# Nanobody design review: an SGNH/GDSL hydrolase

The target was an SGNH/GDSL hydrolase family protein from an unclassified Clostridium.

Target sequence: MTVENKGCGGAFSYQINKYLDTLISSDDNLVFVLMGLNDRKRKNGMGELKANCECVVDQLIRKGKMVVLLTPTPSVHSNEYYPNRIYHTDEVVGILRDIADSKNFLLVDNYKYITEHLAKNQLVIDDVIYGEGCINDGLHPSDYVQKLIFQNLIETLQI

Starting nanobody, numbered sequentially rather than by an antibody scheme: QVQLQESGGGLVQAGGSLRLSCAASGTSSSIIAMGWYRQAPGKERELVAGIFRTGGTQYADSVKGRFTISRDNAKNTVYLQMNSLKPEDTAVYYCAVFIRRRDNPPEVTEYWGQGTQVTVSS

The predicted pose of the binder on its target:
């Protein structure tokens, strides 16, 4: 499960599409796919995301992989509204949901799960990820957020 | 020890049907997904059909509309109904199961059957 766990670090969907063969081990037959956060920076980023994600998942199916799509966690306020963002995370989420629905893939909807959980506890993502400074060092989500991601995965897959 | 017992292969004329079964035993962990793969001589192994515990299915384009995958979660058994068989479907068919490890971090382990021969004569 290599492709989805690398998405937070900075790949555009076109790079994932272009280099898919180097990203995927021949030994991994169940693949979790997440992409699109960097595409928020590109002029036609949501059109590119749709086309590239569809192409990637189609290639994975042809390579004999079973595919699960994921949506990203919510972004902290400062990241969401950084000046180079043409699009926002909810637009990425919408594209990924539409792809999963149109292709009948399972979707681990982290955005929905975490947003709803935080709202029930009168929190926003800024309260629980890496502390109040919103320091995005790229190393790990907080233990709190990681637990929610895992809980959502277990519930969605019914495992 | 996870064990897979495949059955249902054989020889059939083109246009005929077969039903494959694969029962998984020896695991207390939930099986995330089960699938059927095939390998013809000199070719790479390819996914034929997969099914998630939730019931969602995925098929190779070459078998859509002809093959149907299903599973019985209570019996940990996956089935492949193969209709309108063609000589091109001749291969060894392998059952695979994908099981979540309980250890942190979560990992998926794949287990494979020994294979069952399907031969479609023209």
């Amino acid at each position: 499960m290599t492709v989805e766990n690398k998405g937070c670090g900075g790949a555009f969907s076109y790079q994932i599409n272009k280099y898919l063969d180097t990203l995927i081990s021949s030994d991994d037959n169940l693949v979790f796919v997440l992409m699109g956060l960097n595409d928020r920076k590109r002029k036609n980023g949501m059109g590119e995301l749709k086309a590239n994600c569809e192409c990637v998942v189609d290639q994975l199916i042809r390579k004999g992989k079973m595919v699960v799509l994921l949506t990203p966690t919510p972004s902290v306020h400062s990241n969401e509204y950084y000046p180079n963002r043409i699009y926002h995370t909810d637009e990425v989420v919408g594209i990924l949901r539409d792809i999963a629905d149109s292709k009948n893939f399972l979707l681990v909807d982290n955005y929905k799960y975490i947003t709803e959980h935080l709202a029930k506890n009168q929190l926003v993502i800024d309260d629980v990820i890496y502390g109040e400074g919103c320091i995005n060092d790229g190393l790990h989500p907080s233990d709190y957020v990681q637990k929610l991601i895992f809980q959502n995965l277990i519930e969605t897959l019914q495992i | 020890q996870v064990q897979l017992q495949e059955s249902g292969g054989g020889l059939v004329q083109a246009g005929g049907s077969l039903r494959l079964s694969c029962a998984a035993s020896g695991t207390s962990s939930s099986i995330i997904a089960m699938g059927w793969y095939r390998q013809a001589p000199g070719k790479e192994r390819e996914l034929v059909a997969g099914i998630f515990r939730t019931g969602g299915t995925q098929y190779a384009d070459s078998v859509k509309g002809r093959f149907t995958i299903s599973r019985d979660n209570a019996k940990n058994t996956v089935y492949l109904q193969m209709n309108s068989l063609k000589p091109e479907d001749t291969a060894v068919y392998y059952c695979a199961v994908f099981i979540r490890r309980r250890d942190n971090p979560p990992e998926v382990t794949e287990y494979w059957g020994q294979g069952t021969q399907v031969t479609v004569s023209s």

All structures and binding effects here were computed, not measured, and the predictions may be mistaken.

## 1. I32V/G56T

With I32V/G56T, predicted affinity increased greatly over the starting design, making this the running best. In CDR1, Val32 kept the contact that isoleucine had made with target Ile159. In CDR2, Gly56 had lacked a steady partner, whereas threonine rested against target Leu106. Covering that hydrophobic side chain was a plausible source of the gain, though neither swap was tested alone.

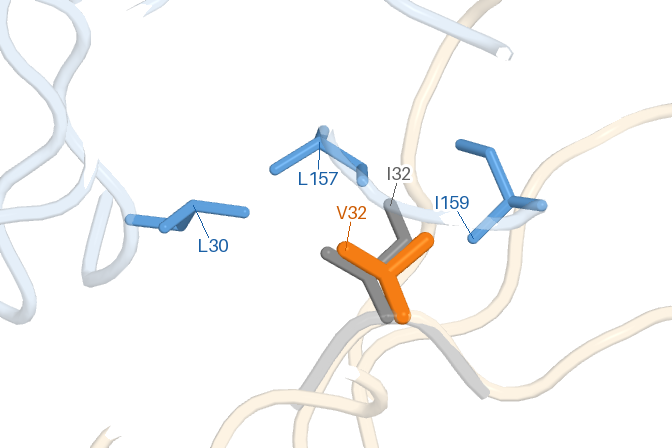
I32V near target Leu30, Leu157 and Ile159, with the old side chain gray, the new one orange and target residues blue. Only one of the repeated predictions is pictured each time, with dashes for its possible hydrogen bonds; the discussion ignores those that don't recur across predictions.

## 2. S30N/V32F/G50P/T54S

The swaps S30N/V32F/G50P/T54S made the nanobody far less likely to bind, by the model, and were dropped. Binder Ser30 and Val32 had met target Ile159, Gly50 had grazed target Met66, and Thr54 had lain against target Leu106, Leu157 and Gln158. The variant could not be placed reliably, leaving no new contacts to interpret. Crowding by phenylalanine or backbone strain from proline may have contributed.

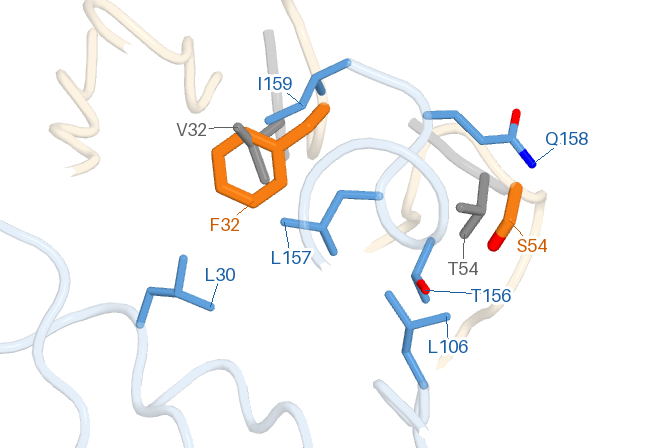
V32F and T54S, shown with target Leu106, Leu157, Gln158 and Ile159.

## 3. T54S/F98L

After T54S/F98L the modelled interface deteriorated, so the running best stood. Lacking threonine's methyl group, Ser54 only brushed target Leu106, Thr156 and Gln158. In CDR3, Phe98 had spanned target Asn29, Leu30 and Met66, but leucine reached only Leu30. Binder Glu110 also lost its hydrogen bond to the target Asn29 backbone. Both swaps thinned the packing, and either could have caused the decline.

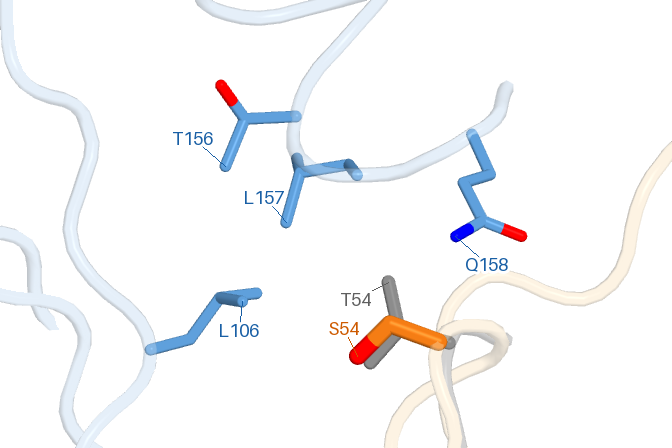
T54S beside target Leu106, Thr156, Leu157 and Gln158.

## 4. S30A/R53K/T54E/Y59N

Predicted affinity was about the same with S30A/R53K/T54E/Y59N, and the set was not kept. Ala30 still met target Ile159, and Lys53 preserved arginine's hydrogen bond to the target Gln158 backbone. Glu54 held target Leu106 and Gln158 while giving up Leu157, and Asn59 lost only tyrosine's faint touch on target Ile61. The survival of most contacts fitted the neutral result.

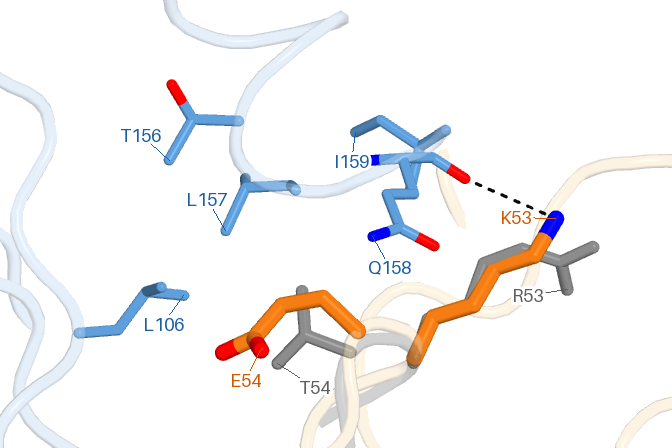
T54E and R53K near target Leu106, Leu157 and Gln158.

## 5. R53P/T54S

The predicted effect of R53P/T54S was strongly negative, and both swaps were discarded. Pro53 lay against target Leu157 but, having no hydrogen-bond donor, lost the bond to the Gln158 backbone. Ser54 again made only glancing contacts. Binder Val32 shifted from target Ile159 to Leu157, and binder Arg100 lost both target Ile154 and its bond to the Ile159 backbone. The hold on the target's C-terminus appeared to loosen across all three loops.

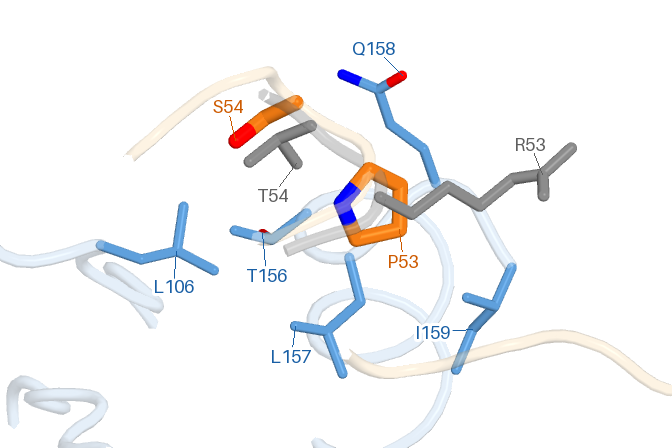
R53P and T54S alongside target Leu106, Leu157, Gln158 and Ile159.

## 6. S30A/F98A

S30A/F98A weakened the modelled interaction and was not carried forward. Ala30 kept its contact with target Ile159, but Ala98 was too short to reach target Asn29, Leu30 or Met66. Binder Glu110 again lost its bond to the Asn29 backbone. Because S30A had been part of the neutral set in step 4, removal of the aromatic ring was the likelier cause.

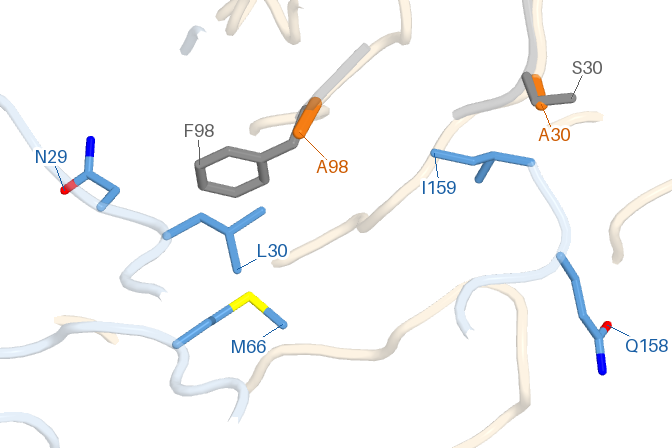
F98A and S30A with target Asn29, Leu30, Met66 and Ile159.

## 7. R53K/T54P/T56R/E107D

With R53K/T54P/T56R/E107D the modelled interface improved, and all four swaps entered the running best. Thr56 had reached only target Leu106. The longer Arg56 lay along target Asn104, Phe105 and Leu106, hydrogen bonding to Asn104 and to the Phe105 backbone. Lys53 retained the bond to the target Gln158 backbone, Pro54 sat against target Leu157 and Gln158, and Asp107 in CDR3 merely grazed target Met1. Arginine made the most visible additions, but its share of the gain could not be separated from the others.

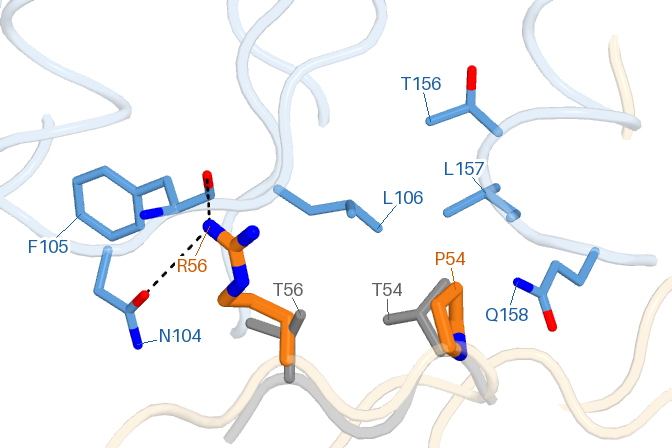
T54P and T56R near target Asn104, Phe105, Leu106, Leu157 and Gln158.

## 8. I51D/P106Y

Predicted affinity decreased with I51D/P106Y, leaving the step 7 design in place. In CDR3, Pro106 had rested on target Phe150 and Leu153. Tyrosine instead met target Phe32, Leu70 and Ile149 and hydrogen bonded to target Asn110. The pose shifted, with binder Ser30 and Val32 leaving target Ile159 and binder Phe52 leaving target Leu30.

Asp51, like the isoleucine before it, hardly reached target Met66. Accommodating the tyrosine hydroxyl may have displaced the binder, or a charge at the usually inward-facing position 51 may have disturbed CDR2.

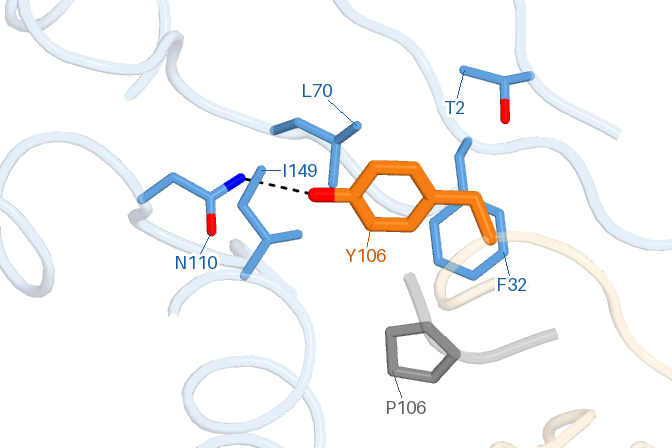
P106Y near target Phe32, Leu70, Asn110 and Ile149, with the old binder laid onto the new pose.

## 9. F52Y/Q58R/N104G/P105G

Under F52Y/Q58R/N104G/P105G the modelled interaction became much weaker, and the set was rejected. In CDR2, Phe52 had covered target Leu30, Met66, Val68 and Leu106. Tyrosine lost Leu30 and bonded to the target Val67 backbone, while Arg58 gave up glutamine's bond to that backbone for one to the backbone of target Lys103.

The new CDR3 glycines only skimmed the target helix around Phe150. A hydroxyl on a hydrophobic patch, rearranged hydrogen bonds and a floppier loop were all possible costs.

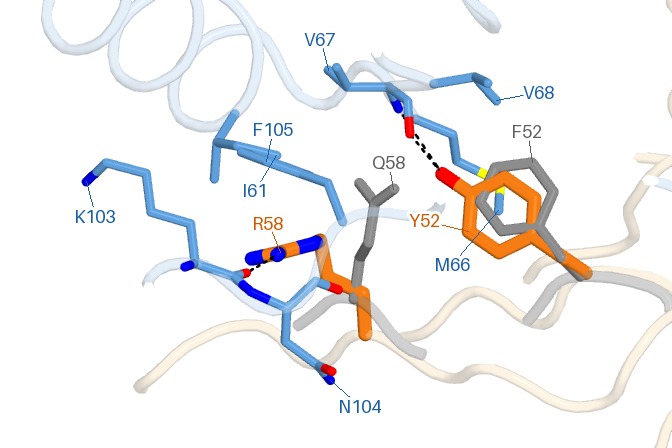
F52Y and Q58R among target Ile61, Met66, Val67, Val68, Lys103 and Phe105.

## 10. K53S/R100K

K53S/R100K had a negative predicted effect and was set aside. Ser53 bonded to the backbones of target Leu157 and Gln158 but lacked lysine's packing against Gln158. Lys100 kept the bond to the target Ile159 backbone but lost arginine's contact with Ile154. Binder Val108 also left target Leu30, and binder Glu110 lost its bond to the target Asn29 backbone. Gains elsewhere did not compensate, suggesting that the long side chains mattered for packing as well as hydrogen bonding.

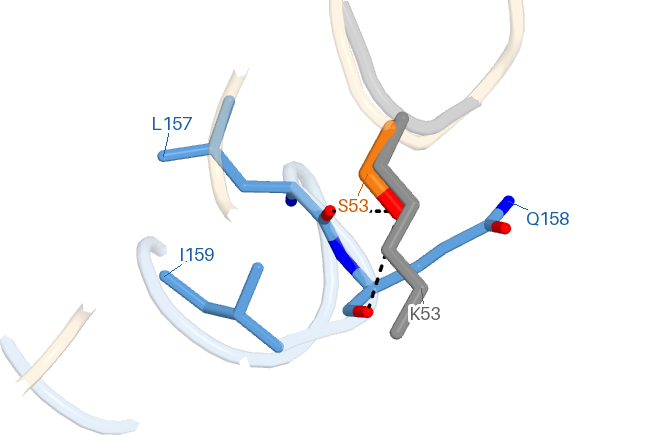
K53S beside target Leu157, Gln158 and Ile159.

## 11. T57V/F98S

The T57V/F98S variant was less likely to bind, by the model, and the running best was unchanged. Binder position 57 made only slight contact with target Asn104 as either residue. Small, polar Ser98 just grazed target Leu30, where phenylalanine had also covered Asn29 and Met66. As in steps 3 and 6, the missing ring was the common suspect.

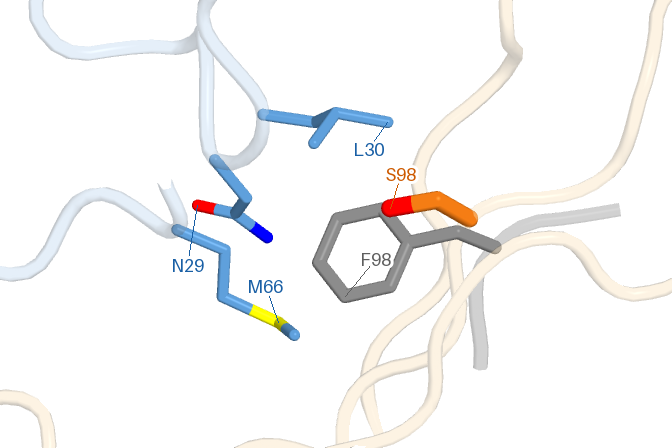
F98S facing target Asn29, Leu30 and Met66.

## 12. S30E/P106F

S30E/P106F increased predicted affinity and became the running best. Binder Phe106 kept proline's contacts with target Phe150 and Leu153 and extended to target Phe32, Leu70 and Ile149, bridging a hydrophobic pocket between helix and strands. Glu30 met target Ile159 as serine had, while binder Arg56 lost its bond to target Asn104.

Filling the pocket probably drove the gain. Phenylalanine had no hydroxyl to satisfy, unlike the tyrosine of step 8, although the different accompanying swaps prevented a clean comparison.

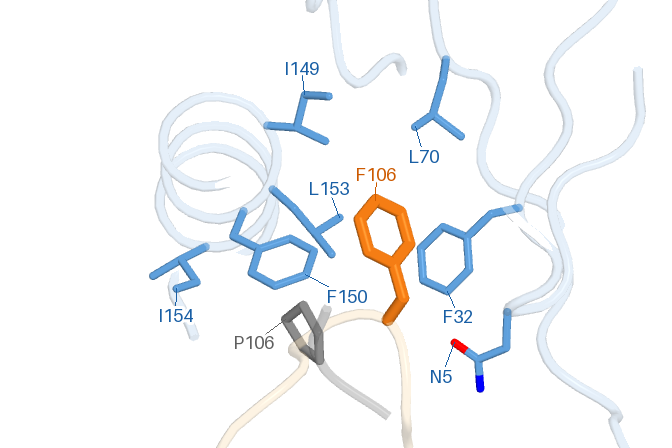
P106F among target Phe32, Leu70, Ile149, Phe150 and Leu153.

## 13. M34I/K53Y/P105L/E110R

With M34I/K53Y/P105L/E110R the modelled interface deteriorated sharply, and none was kept. Tyr53 lost the bond to the target Gln158 backbone. Arg110 still bonded to target Asn29 but exchanged that residue's backbone for the backbone of Gly64. Leu105 matched proline's contacts with target Phe150, Leu153 and Ile154, and Ile34 lost a marginal touch on target Met66.

Elsewhere, binder Glu30 and Ala33 parted from target Ile159 and Met66, respectively, and binder Arg56 lost its bond to the target Phe105 backbone. The losses were too scattered to assign to one swap.

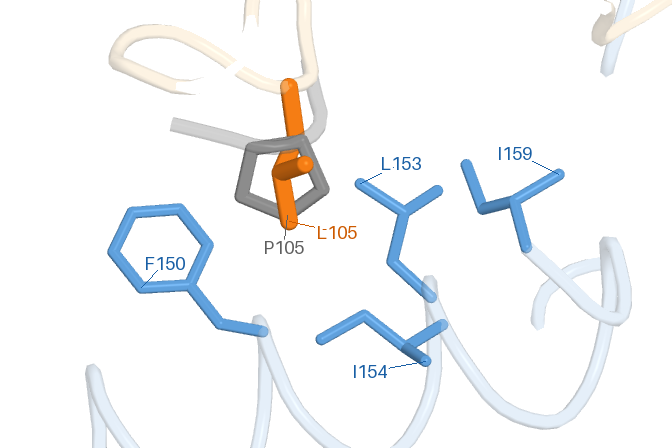
P105L next to target Phe150, Leu153 and Ile154.

## 14. F106V/E110I

The modelled interaction got weaker with F106V/E110I, so the step 12 design remained. Val106 reached target Phe32 and Leu153 but no longer Leu70, Ile149 or Phe150. Ile110 stayed against target Asn29, yet its nonpolar side chain could not replace glutamate's hydrogen bonds. An underfilled pocket and a lost polar anchor were both reasonable explanations.

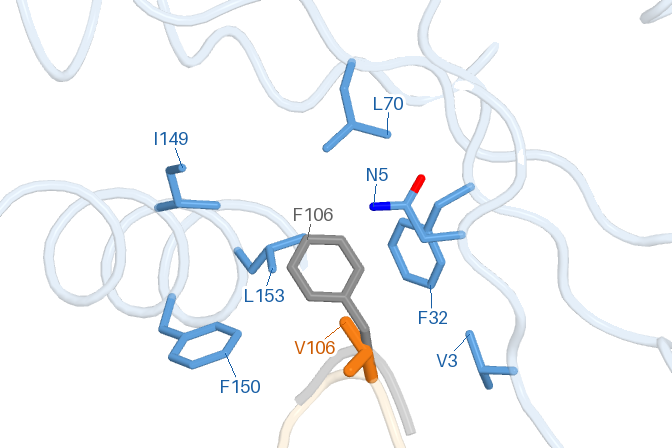
F106V with target Phe32, Leu70, Ile149, Phe150 and Leu153.

## 15. Q58N/D107A

Q58N/D107A left predicted affinity essentially unchanged and was not adopted. The shorter amide of Asn58 preserved the bond to the target Val67 backbone and the contact with target Phe105, trading Met66 for Ile61. Ala107 gave up only a faint touch on target Asn5. Small gains and losses elsewhere seemed to balance, and either amide appeared adequate at binder position 58.

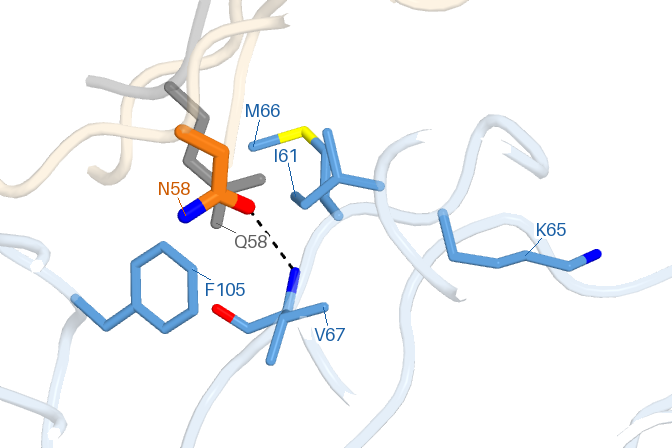
Q58N near target Ile61, Met66, Val67 and Phe105.

## 16. E30P/R56T

The predicted effect of E30P/R56T was roughly neutral, and the running best was retained. Pro30 met target Ile159, as serine, alanine and glutamate had. Thr56 kept target Leu106 but lost arginine's contacts with target Asn104 and Phe105, including the backbone bond. Unless proline offset a loss, those extra contacts were worth less than step 7 had suggested.

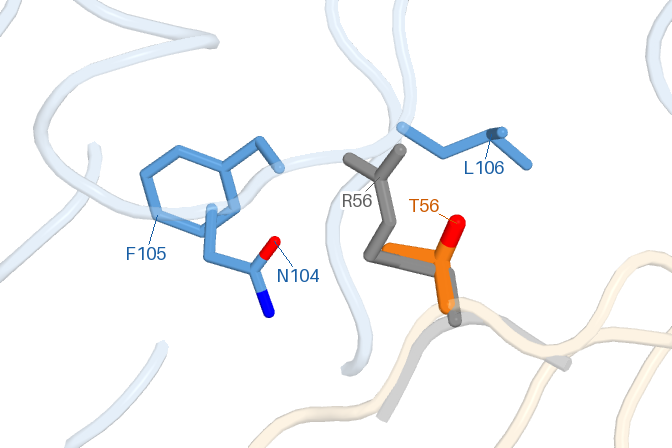
R56T beside target Asn104, Phe105 and Leu106.

## 17. R56M/F98V/R100G/N104G

After R56M/F98V/R100G/N104G, predicted affinity decreased and the swaps were dropped. Met56 held only target Leu106, much as threonine had. Val98 and Gly100 kept just traces of contact with target Leu30 and Ile159, respectively, and binder Gly104 lost asparagine's contact with target Phe150. Since a similar loss at position 56 had been tolerated in step 16, the stripped CDR3 side chains were the more probable cause.

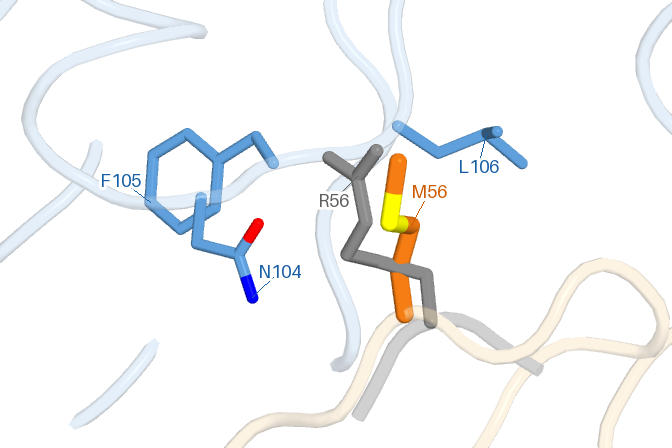
R56M alongside target Asn104, Phe105 and Leu106.

## The resulting design and what the target wants

The best design overall came from step 12 and carried S30E/I32V/R53K/T54P/G56R/P106F/E107D relative to the start. By the model it was far more likely to bind than the starting nanobody, and its interface was predicted with confidence.

Final sequence: QVQLQESGGGLVQAGGSLRLSCAASGTSSEIVAMGWYRQAPGKERELVAGIFKPGRTQYADSVKGRFTISRDNAKNTVYLQMNSLKPEDTAVYYCAVFIRRRDNPFDVTEYWGQGTQVTVSS

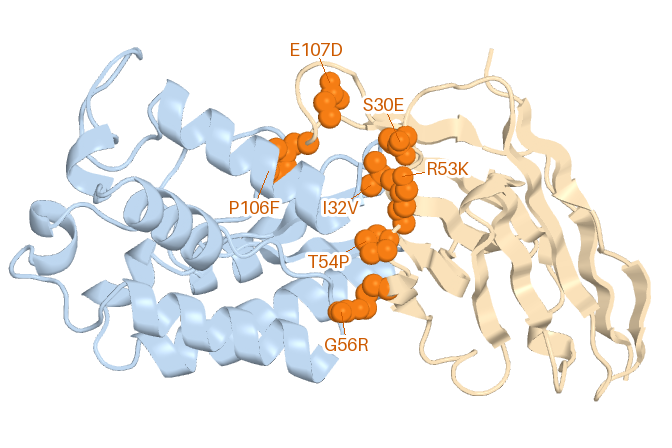
The whole final complex, with the target pale blue, the binder pale orange and side chains that differ from the start as orange spheres.

The predictions favored an interface built on three binder phenylalanines: Phe52 over target Leu30, Met66, Val68 and Leu106, Phe98 across target Asn29, Leu30 and Met66, and Phe106 in the pocket lined by target Phe32, Leu70, Ile149, Phe150 and Leu153. They also favored a side chain at binder position 56 that could reach target Leu106, with threonine and arginine both serving.

Around that core, the model preferred polar side chains that bonded to the target backbone: lysine or arginine at 53 for Gln158, an amide at 58 for Val67, arginine at 100 for Ile159, and glutamate at 110 for Asn29. Valine suited binder position 32, position 54 accepted threonine, proline or glutamate, and positions 30 and 107 appeared permissive.

Because every step combined swaps, these preferences remained inferences. With that caveat, the predictions argued most consistently against shrinking binder Phe98 or placing serine at 54. They also disfavored designs with tyrosine at 52 or 106, valine at 106, proline, serine or tyrosine at 53, proline at 50, or glycines in place of CDR3 side chains.